Variants of an antibody Fv designed against phosphocarrier protein HPr

The target was the bacterial phosphocarrier protein HPr: MIEREVEIINETGLHTRPGNQFVKLAKTFPCDIIVRRGETEFSAKSLLKLMKVGVSKGDHITIVCDGEKENEAIDALSNFLANLTE

The starting Fv had a heavy chain (HC) and a light chain (LC), each numbered sequentially: VH: QVQLVQSGAEVKKPGASVKVSCKASGYTFTYYFMHWVRQAPGQGLEWMGYIFPKIEIIKYAQNFQDRVTMTRDTSISTAYMELSRLRSDDTAVYYCARSATYYRSGGLDYWGQGTTVTVSS VL: DIVMSQSPSSLSASVGDRVTITCKSSQSLFMSSRGKNMLAWYQQKPGKSPKLLIYWASNRASGVPDRFSGSGSGTDFTLTISSLQPEDFATYYCQQNLGPITFGQGTKLEIK

The predicted pose of the binder on its target:
């Protein structure tokens, strides 16, 4: 298990197209992937839960990857979020 | 050890298309945004767009949106930029450039050597 | 799009001089949640690709000499070379990364 805190920098956060892209990327990895924001946790592979929680610009989230290719998943997801400008 | 190697110089006529390749090595190609930036002779840098190769997430700069296509082949760690309906003011050096790692994000930390495209009749 | 304006367009200086280049953005680049300004500086030597010097307005990229420093916040940013060396003649670009990437028009630094 590995985790990493990431700040959401893009204007729309994970509400719209970027949120769909984040979930789509997470689904390419075989490990379990959890997003934590404060006391709220949800699967990074669930678009419905992501949209319900509402991750916005300026939020700090923790990505938790546990399982096969966990190191690859956390690197790809963190590089995606940290460099997303939409 | 990170290296971006681009295809060779191209000479094209107006109305043609050009496809520039960028082969990545020394890092995992699909985990980083790849950007395309061009520079006309004596001019500044102009951003053309990006691709995130893992799931082919693409954004084009507005003034190129009708003429540019960005693709990749993940099996050979290669990004492509194709510009169609070329005109003389498309004469430029075309660069690929990688986004930085998450812990020092905010810039393009590795650049290809550039590909000179000349459009002349 | 966020417009980036650099000044001066060009300058000449001698080896050992302190050089200052400015960059102004059409809107604030400060990301309050991160406490960072989303601004980078690049050096480009003739016939070469650009090289990242500074990210987050003030952080030196790996391998960049200490004589290069970045400062500023919000809309006004400065790149300083504290003691100019012969290898520093180049064109310098600022770049914002808050939105879709835009670059300043460049500042050409020539050695007297």
């Amino acid at each position: 298990m590995i985790e990493r805190e990431v700040e959401i920098i893009n204007e729309t956060g994970l509400h719209t197209r970027p949120g769909n892209q984040f979930v789509k990327l997470a689904k390419t990895f075989p490990c379990d992937i959890i997003v934590r924001r404060g006391e709220t946790e949800f699967s990074a592979k669930s678009l419905l839960k992501l949209m319900k929680v509402g991750v916005s610009k300026g939020d700090h989230i923790t990505i938790v990857c546990d399982g096969e290719k966990e190191n690859e998943a956390i690197d790809a997801l963190s590089n995606f979020l940290a460099n997303l400008t939409e | 050890q990170v290296q971006l190697v681009q295809s060779g110089a191209e000479v094209k006529k107006p109305g043609a298309s050009v496809k520039v390749s960028c082969k990545a090595s020394g890092y995992t190609f699909t985990y980083y945004f790849m950007h395309w930036v061009r520079q006309a002779p004596g001019q500044g840098l102009e951003w053309m767009g990006y691709i995130f190769p893992k799931i082919e997430i693409i954004k084009y700069a507005q003034n190129f949106q009708d003429r540019v296509t960005m693709t990749r082949d993940t099996s050979i760690s290669t990004a492509y930029m194709e510009l169609s309906r070329l005109r003389s003011d498309d004469t430029a050096v075309y660069y690929c450039a990688r986004s930085a790692t998450y812990y020092r994000s905010g810039g393009l930390d590795y650049w290809g050597q550039g590909t000179t495209v000349t459009v002349s009749s | 799009d966020i417009v980036m304006s650099q000044s001066p367009s060009s300058l000449s200086a001698s080896v050992g001089d302190r050089v200052t280049i400015t960059c102004k953005s059409s809107q604030s680049l400060f990301m309050s949640s991160r406490g960072k300004n989303m601004l980078a500086w690049y050096q480009q030597k003739p016939g070469k690709s650009p090289k990242l010097l500074i990210y987050w307005a003030s952080n030196r990229a790996s391998g960049v000499p200490d004589r290069f420093s970045g400062s500023g916040s919000g809309t006004d940013f400065t790149l300083t070379i504290s003691s100019l060396q012969p290898e520093d003649f180049a064109t310098y670009y600022c770049q914002q990364n808050l939105g879709p990437i835009t670059f300043g028009q460049g500042t050409k630094l020539e050695i007297k």

All structures and outcomes described here were predicted computationally, and none was tested by experiment.

The first mutant, LC Asn97Gly in CDR-L3, had much lower predicted affinity than the starting design. The asparagine had only grazed target Thr85, yet with glycine in its place the Fv could not be positioned reliably on HPr. So slight a contact did not explain the loss. The starting sequence remained the working design.

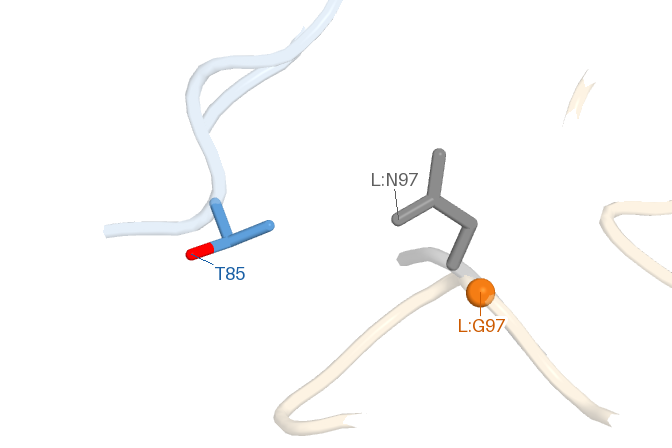
LC Asn97Gly near target Thr85, with the old side chain in gray, the new one in orange and the target in blue. In every panel, a dashed line is a polar contact in that particular model; some don't hold up in repeat predictions, and the text doesn't count them.

Combining HC Phe33Asn in CDR-H1 with HC Tyr102Trp in CDR-H3 also lowered predicted affinity sharply. HC Phe33 had rested against target Phe80, Asn83 and Leu84. HC Tyr102 had lain against target Arg4 and Ser78, hydrogen bonding to Arg4 and, through its backbone, to Asn79. The mutant gave no dependable complex and was set aside. Either the loss of a hydrophobic ring at 33 or the larger ring at 102 could have been responsible.

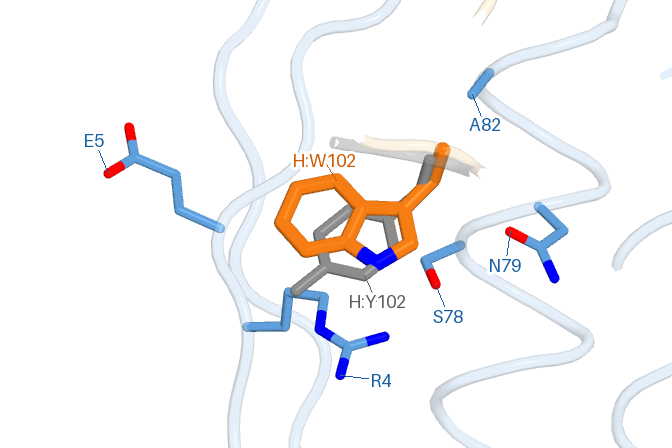
HC Tyr102Trp with target Arg4, Glu5, Ser78, Asn79 and Ala82.

HC Ile57Val, in CDR-H2, raised predicted affinity and became the working design. Valine, one carbon smaller, kept the contacts with target Gln21 and Phe80. Elsewhere, HC Ile55 reached target Gln21, HC Tyr50 gained a hydrogen bond to the backbone of target Thr85, and the HC Gly106 backbone gained one to target Asn83, while HC Ser105 lost its bond to the backbone of target Ala82. The shorter side chain may have let the neighboring loops settle more closely.

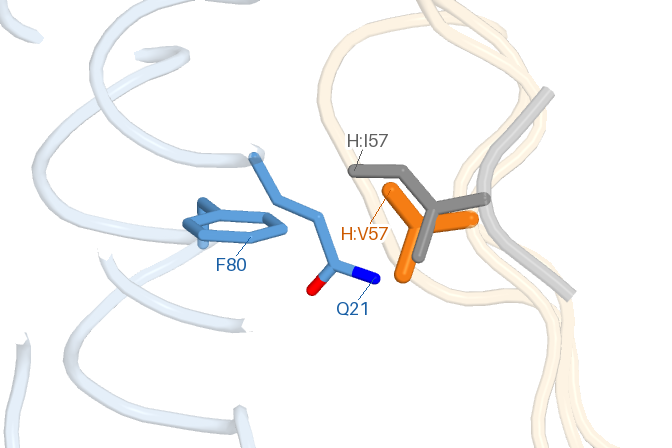
HC Ile57Val beside target Gln21 and Phe80.

Predicted affinity fell far below that of the new working design with HC Tyr50Ile in CDR-H2. Isoleucine has no hydroxyl to replace the tyrosine's hydrogen bond to the target Thr85 backbone, and no reliable binding mode emerged. The reach and polar tip of tyrosine appeared to matter here, and it was retained.

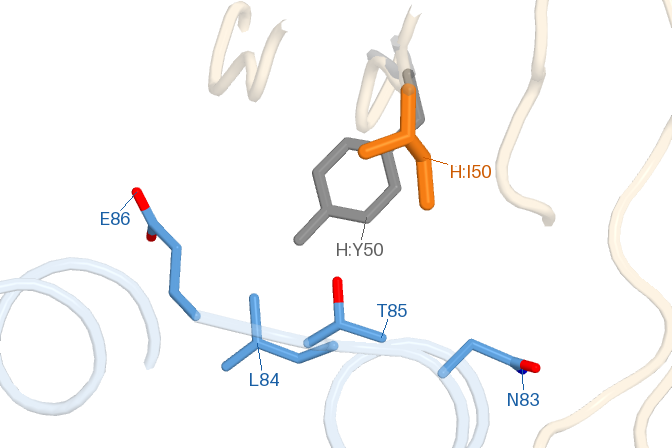
HC Tyr50Ile laid onto the earlier design's pose, with target Asn83, Leu84, Thr85 and Glu86.

The CDR-H1 mutation HC Phe33Leu likewise gave much lower predicted affinity and was not kept. The placement of the Fv became uncertain, so new contacts could not be assigned. Because leucine is also hydrophobic, the result suggested that the patch formed by target Phe80, Asn83 and Leu84 needed the size or flat face of an aromatic ring.

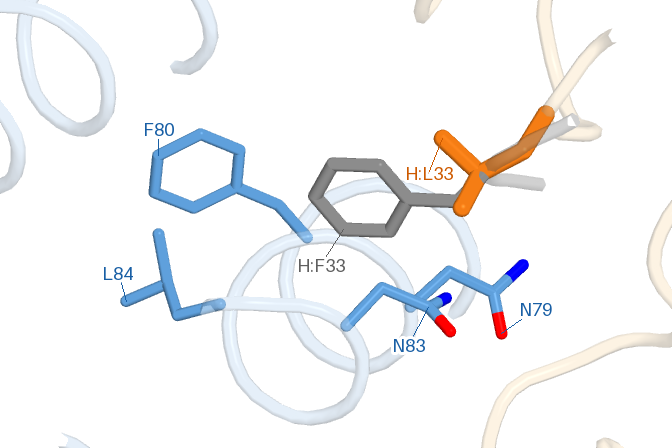
HC Phe33Leu with target Asn79, Phe80, Asn83 and Leu84.

LC Ser32Thr, in CDR-L1, left predicted affinity essentially unchanged. Neither residue made a persistent contact with HPr, so the added methyl group probably had little to act on. The working design kept serine.

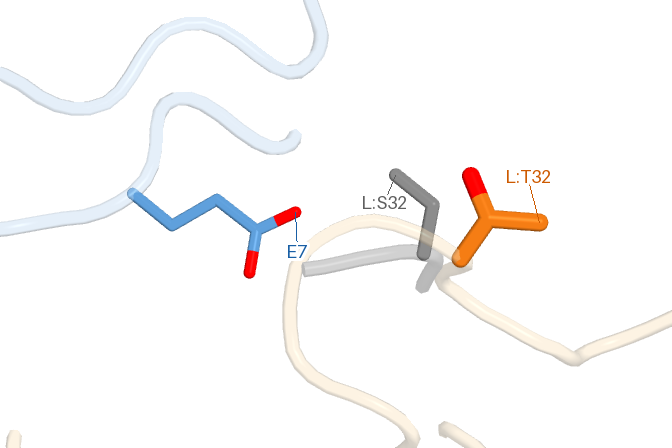
LC Ser32Thr with target Glu7.

A mutant carrying HC Ile55Phe in CDR-H2 and LC Gly99Asp in CDR-L3 was far lower in predicted affinity. HC Ile55 had fitted against Gln21, Lys24 and Leu25 on a target helix, whereas LC Gly99 had only brushed target Thr85. No trustworthy complex was obtained, and both mutations were dropped. The ring may have crowded the helix, or aspartate may have brought charge and bulk where neither fitted, but their effects could not be separated.

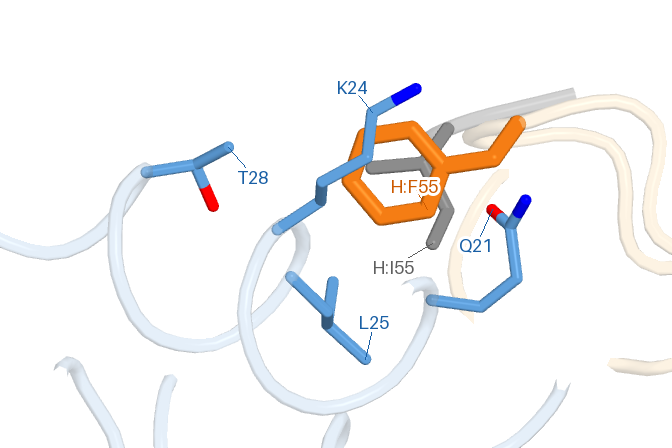
HC Ile55Phe with target Gln21, Lys24, Leu25 and Thr28.

Pairing HC Tyr50Trp in CDR-H2 with HC Ala100Arg in CDR-H3 produced another large drop in predicted affinity. HC Tyr50 had hydrogen bonded to the target Thr85 backbone, and the HC Ala100 backbone to target Asn83. Both replacements were bulkier, and tryptophan also lacked the hydroxyl. Either could have disturbed the fit along the target's C-terminal stretch, but the mutant had no well-defined binding mode to show how. It was discarded.

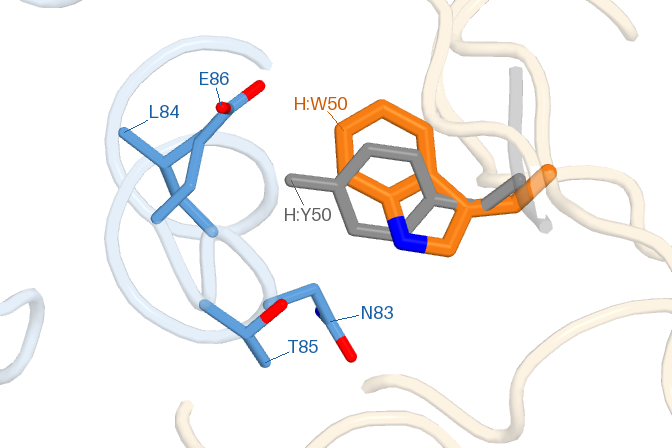
HC Tyr50Trp with target Asn83, Leu84, Thr85 and Glu86.

With HC Thr101Gly in CDR-H3, predicted affinity was much higher, and the mutation joined HC Val57 in the working design. Threonine had made only glancing contact with target Asn79, and glycine was similarly marginal against Asn79 and Asn83. The larger change was at neighboring HC Tyr102, which gave up its hydrogen bond to target Arg4, formed one to the backbone of target Glu5, and came to lie against Glu5 and Val6. Removing a branched side chain plausibly let the loop seat this tyrosine along the target strand.

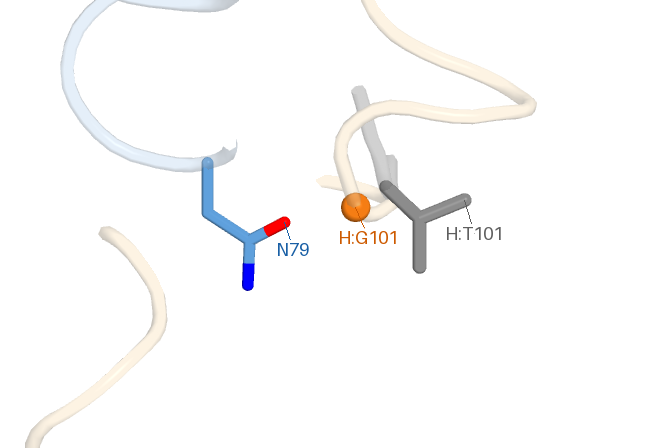
HC Thr101Gly near target Asn79.

HC Tyr103Glu in CDR-H3, together with LC Asn97Gly in CDR-L3, gave higher predicted affinity, and both were carried forward. HC Tyr103 had leaned on target Arg4, whereas the glutamate found no lasting partner, despite its complementary charge. Light contacts at LC 97 shifted from target Asn83 and Thr85 to Ile9 and Thr85, and HC Tyr50 added a hydrogen bond to the target Thr85 side chain. This mutant alone could not assign the gain to either mutation. It did show that LC Asn97Gly, so damaging in the starting design, could be accommodated in a different background.

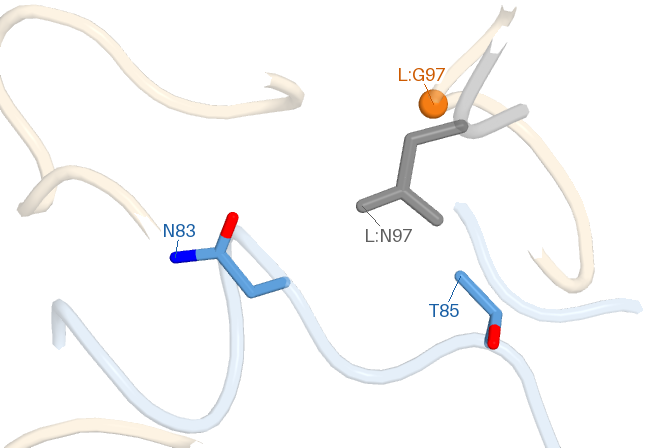
LC Asn97Gly with target Asn83 and Thr85.

HC Ala100Tyr, in CDR-H3, lowered predicted affinity and was not adopted. Its backbone hydrogen bond to target Asn83 survived, but HC Tyr32 lost contact with target Asn79, as did HC Ser99 with target Asn83. The ring gained nothing itself and seemed to disturb the packing around it.

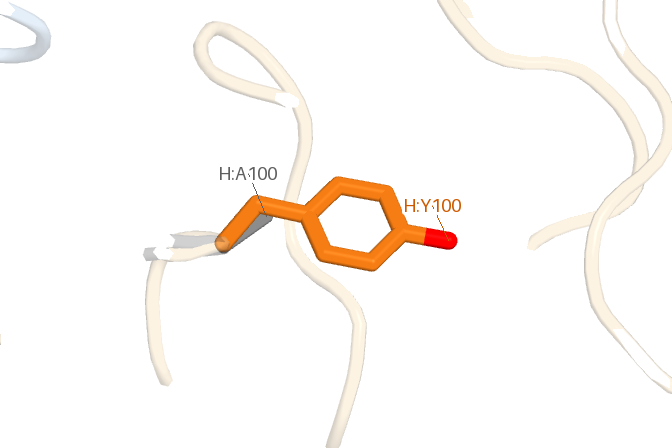
HC Ala100Tyr, with no target residue close enough to be drawn.

Predicted affinity was far lower for HC Gly106Tyr, in the same loop. The tyrosine reached target Ile9, and HC Tyr50 gained packing against target Thr85, but the backbone hydrogen bond from HC 106 to target Asn83 disappeared. So did the contact of HC Ser105 with target Ala82 and the bond from the LC Ser33 backbone to target Glu7. Glycine probably allowed a close approach that a ring prevented, and it stayed in the working design.

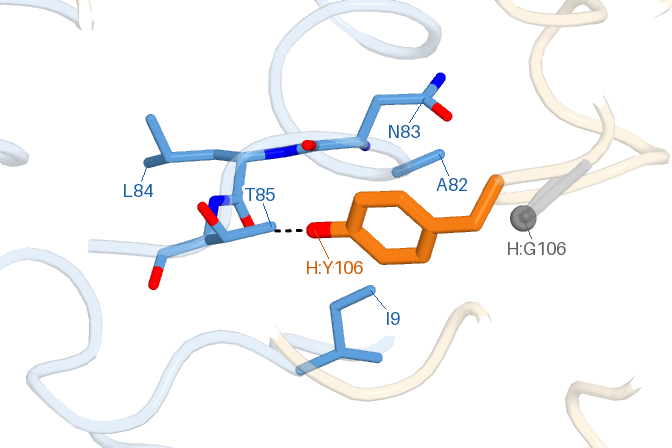
HC Gly106Tyr with target Ile9, Ala82, Asn83, Leu84 and Thr85.

The CDR-H3 reversion HC Glu103Tyr made no appreciable difference to predicted affinity, and glutamate was kept. The restored tyrosine both lay against target Arg4 and hydrogen bonded to it, apparently with little net benefit. Since glutamate was dispensable, the earlier gain from the pair more likely came from LC Asn97Gly, although the contacts did not explain why that mutation depended so strongly on its background.

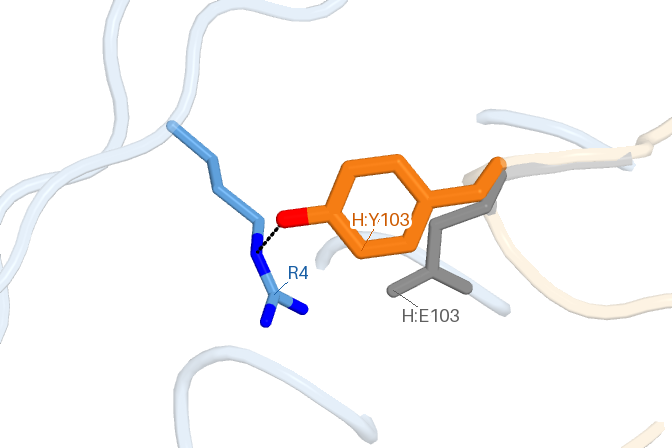
HC Glu103Tyr beside target Arg4.

Predicted affinity also held steady with HC Ile58Thr in CDR-H2. Both side chains merely skimmed target Glu86. HC Tyr50 lost its hydrogen bond to the target Thr85 side chain and HC Val57 lost contact with target Phe80, suggesting that neither interaction was essential. The working design was unchanged.

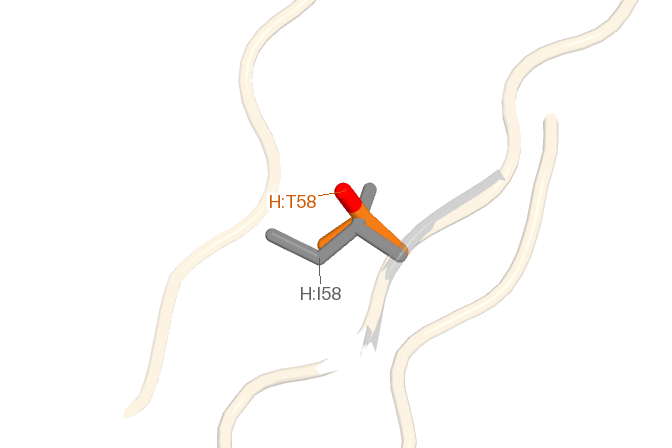
HC Ile58Thr, with no target residue near enough to be shown.

When HC Ile58Thr was combined with HC Gly101Ser in CDR-H3, predicted affinity was about level with the working design, and the pair was not adopted. The HC Thr58 backbone hydrogen bonded to target Arg17, HC Ser101 lightly touched target Asn79, and the same HC Tyr50 and Val57 interactions were lost as with HC Ile58Thr alone. Tolerance of serine suggested that HC 101 needed a small, unbranched residue rather than glycine specifically.

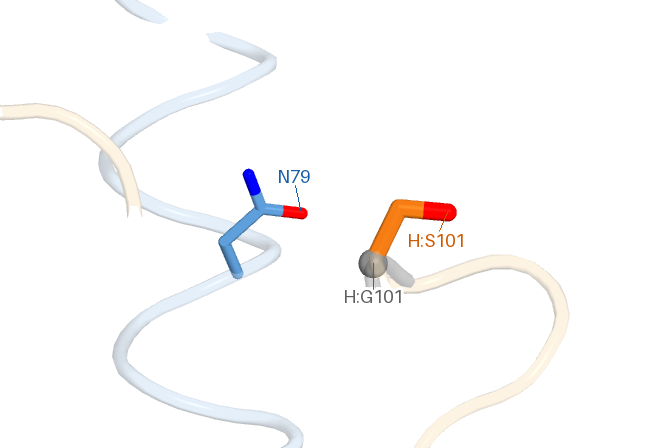
HC Gly101Ser near target Asn79.

The best design overall carried HC Ile57Val, HC Thr101Gly, HC Tyr103Glu and LC Asn97Gly. Its predicted affinity was much higher than that of the starting design, and its interface was modelled with confidence.

Its sequence was: VH: QVQLVQSGAEVKKPGASVKVSCKASGYTFTYYFMHWVRQAPGQGLEWMGYIFPKIEVIKYAQNFQDRVTMTRDTSISTAYMELSRLRSDDTAVYYCARSAGYERSGGLDYWGQGTTVTVSS VL: DIVMSQSPSSLSASVGDRVTITCKSSQSLFMSSRGKNMLAWYQQKPGKSPKLLIYWASNRASGVPDRFSGSGSGTDFTLTISSLQPEDFATYYCQQGLGPITFGQGTKLEIK

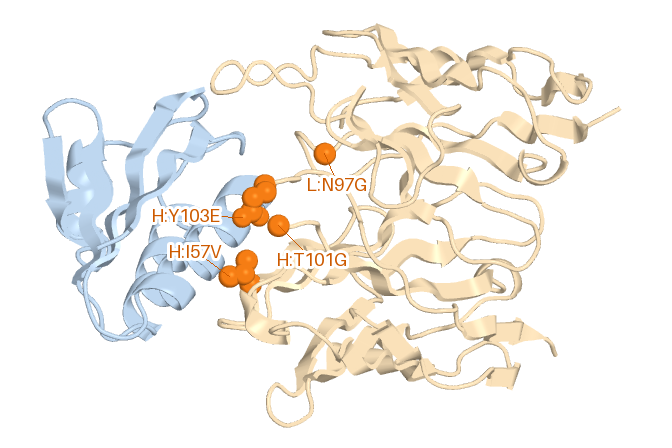
The whole final complex, with HPr in pale blue, the Fv in pale orange and the side chains that differ from the start as orange spheres.

Taken together, the predictions favored a binder that covered the target's helical face with aromatic and compact aliphatic side chains. HC Phe33 lay against target Phe80, Asn83 and Leu84, and leucine could not replace it. HC Ile55 and Val57 met the helix bearing target Gln21, with valine preferred to isoleucine at 57. Polar anchoring came from HC Tyr50 at target Thr85, HC Tyr102 along the strand around target Glu5, and the backbones of HC Ala100 and Gly106 at target Asn83. HC Tyr31, Tyr32, Phe52 and Lys54 added contacts with the helices, and LC Met31 and Ser33 engaged target Glu7, although these positions were never varied.

In CDR-H3, the predictions favored small residues around HC Tyr102: alanine at 100, glycine or serine at 101, and glycine at 106. HC 58, HC 103 and LC 32 tolerated the substitutions tried, while glycine at LC 97 was favored only once HC Val57 and Gly101 were present. The predictions argued against removing the ring at HC 33, replacing the tyrosine at HC 50, or placing bulky side chains at HC 100 and 106, where the binder's backbone itself met the target.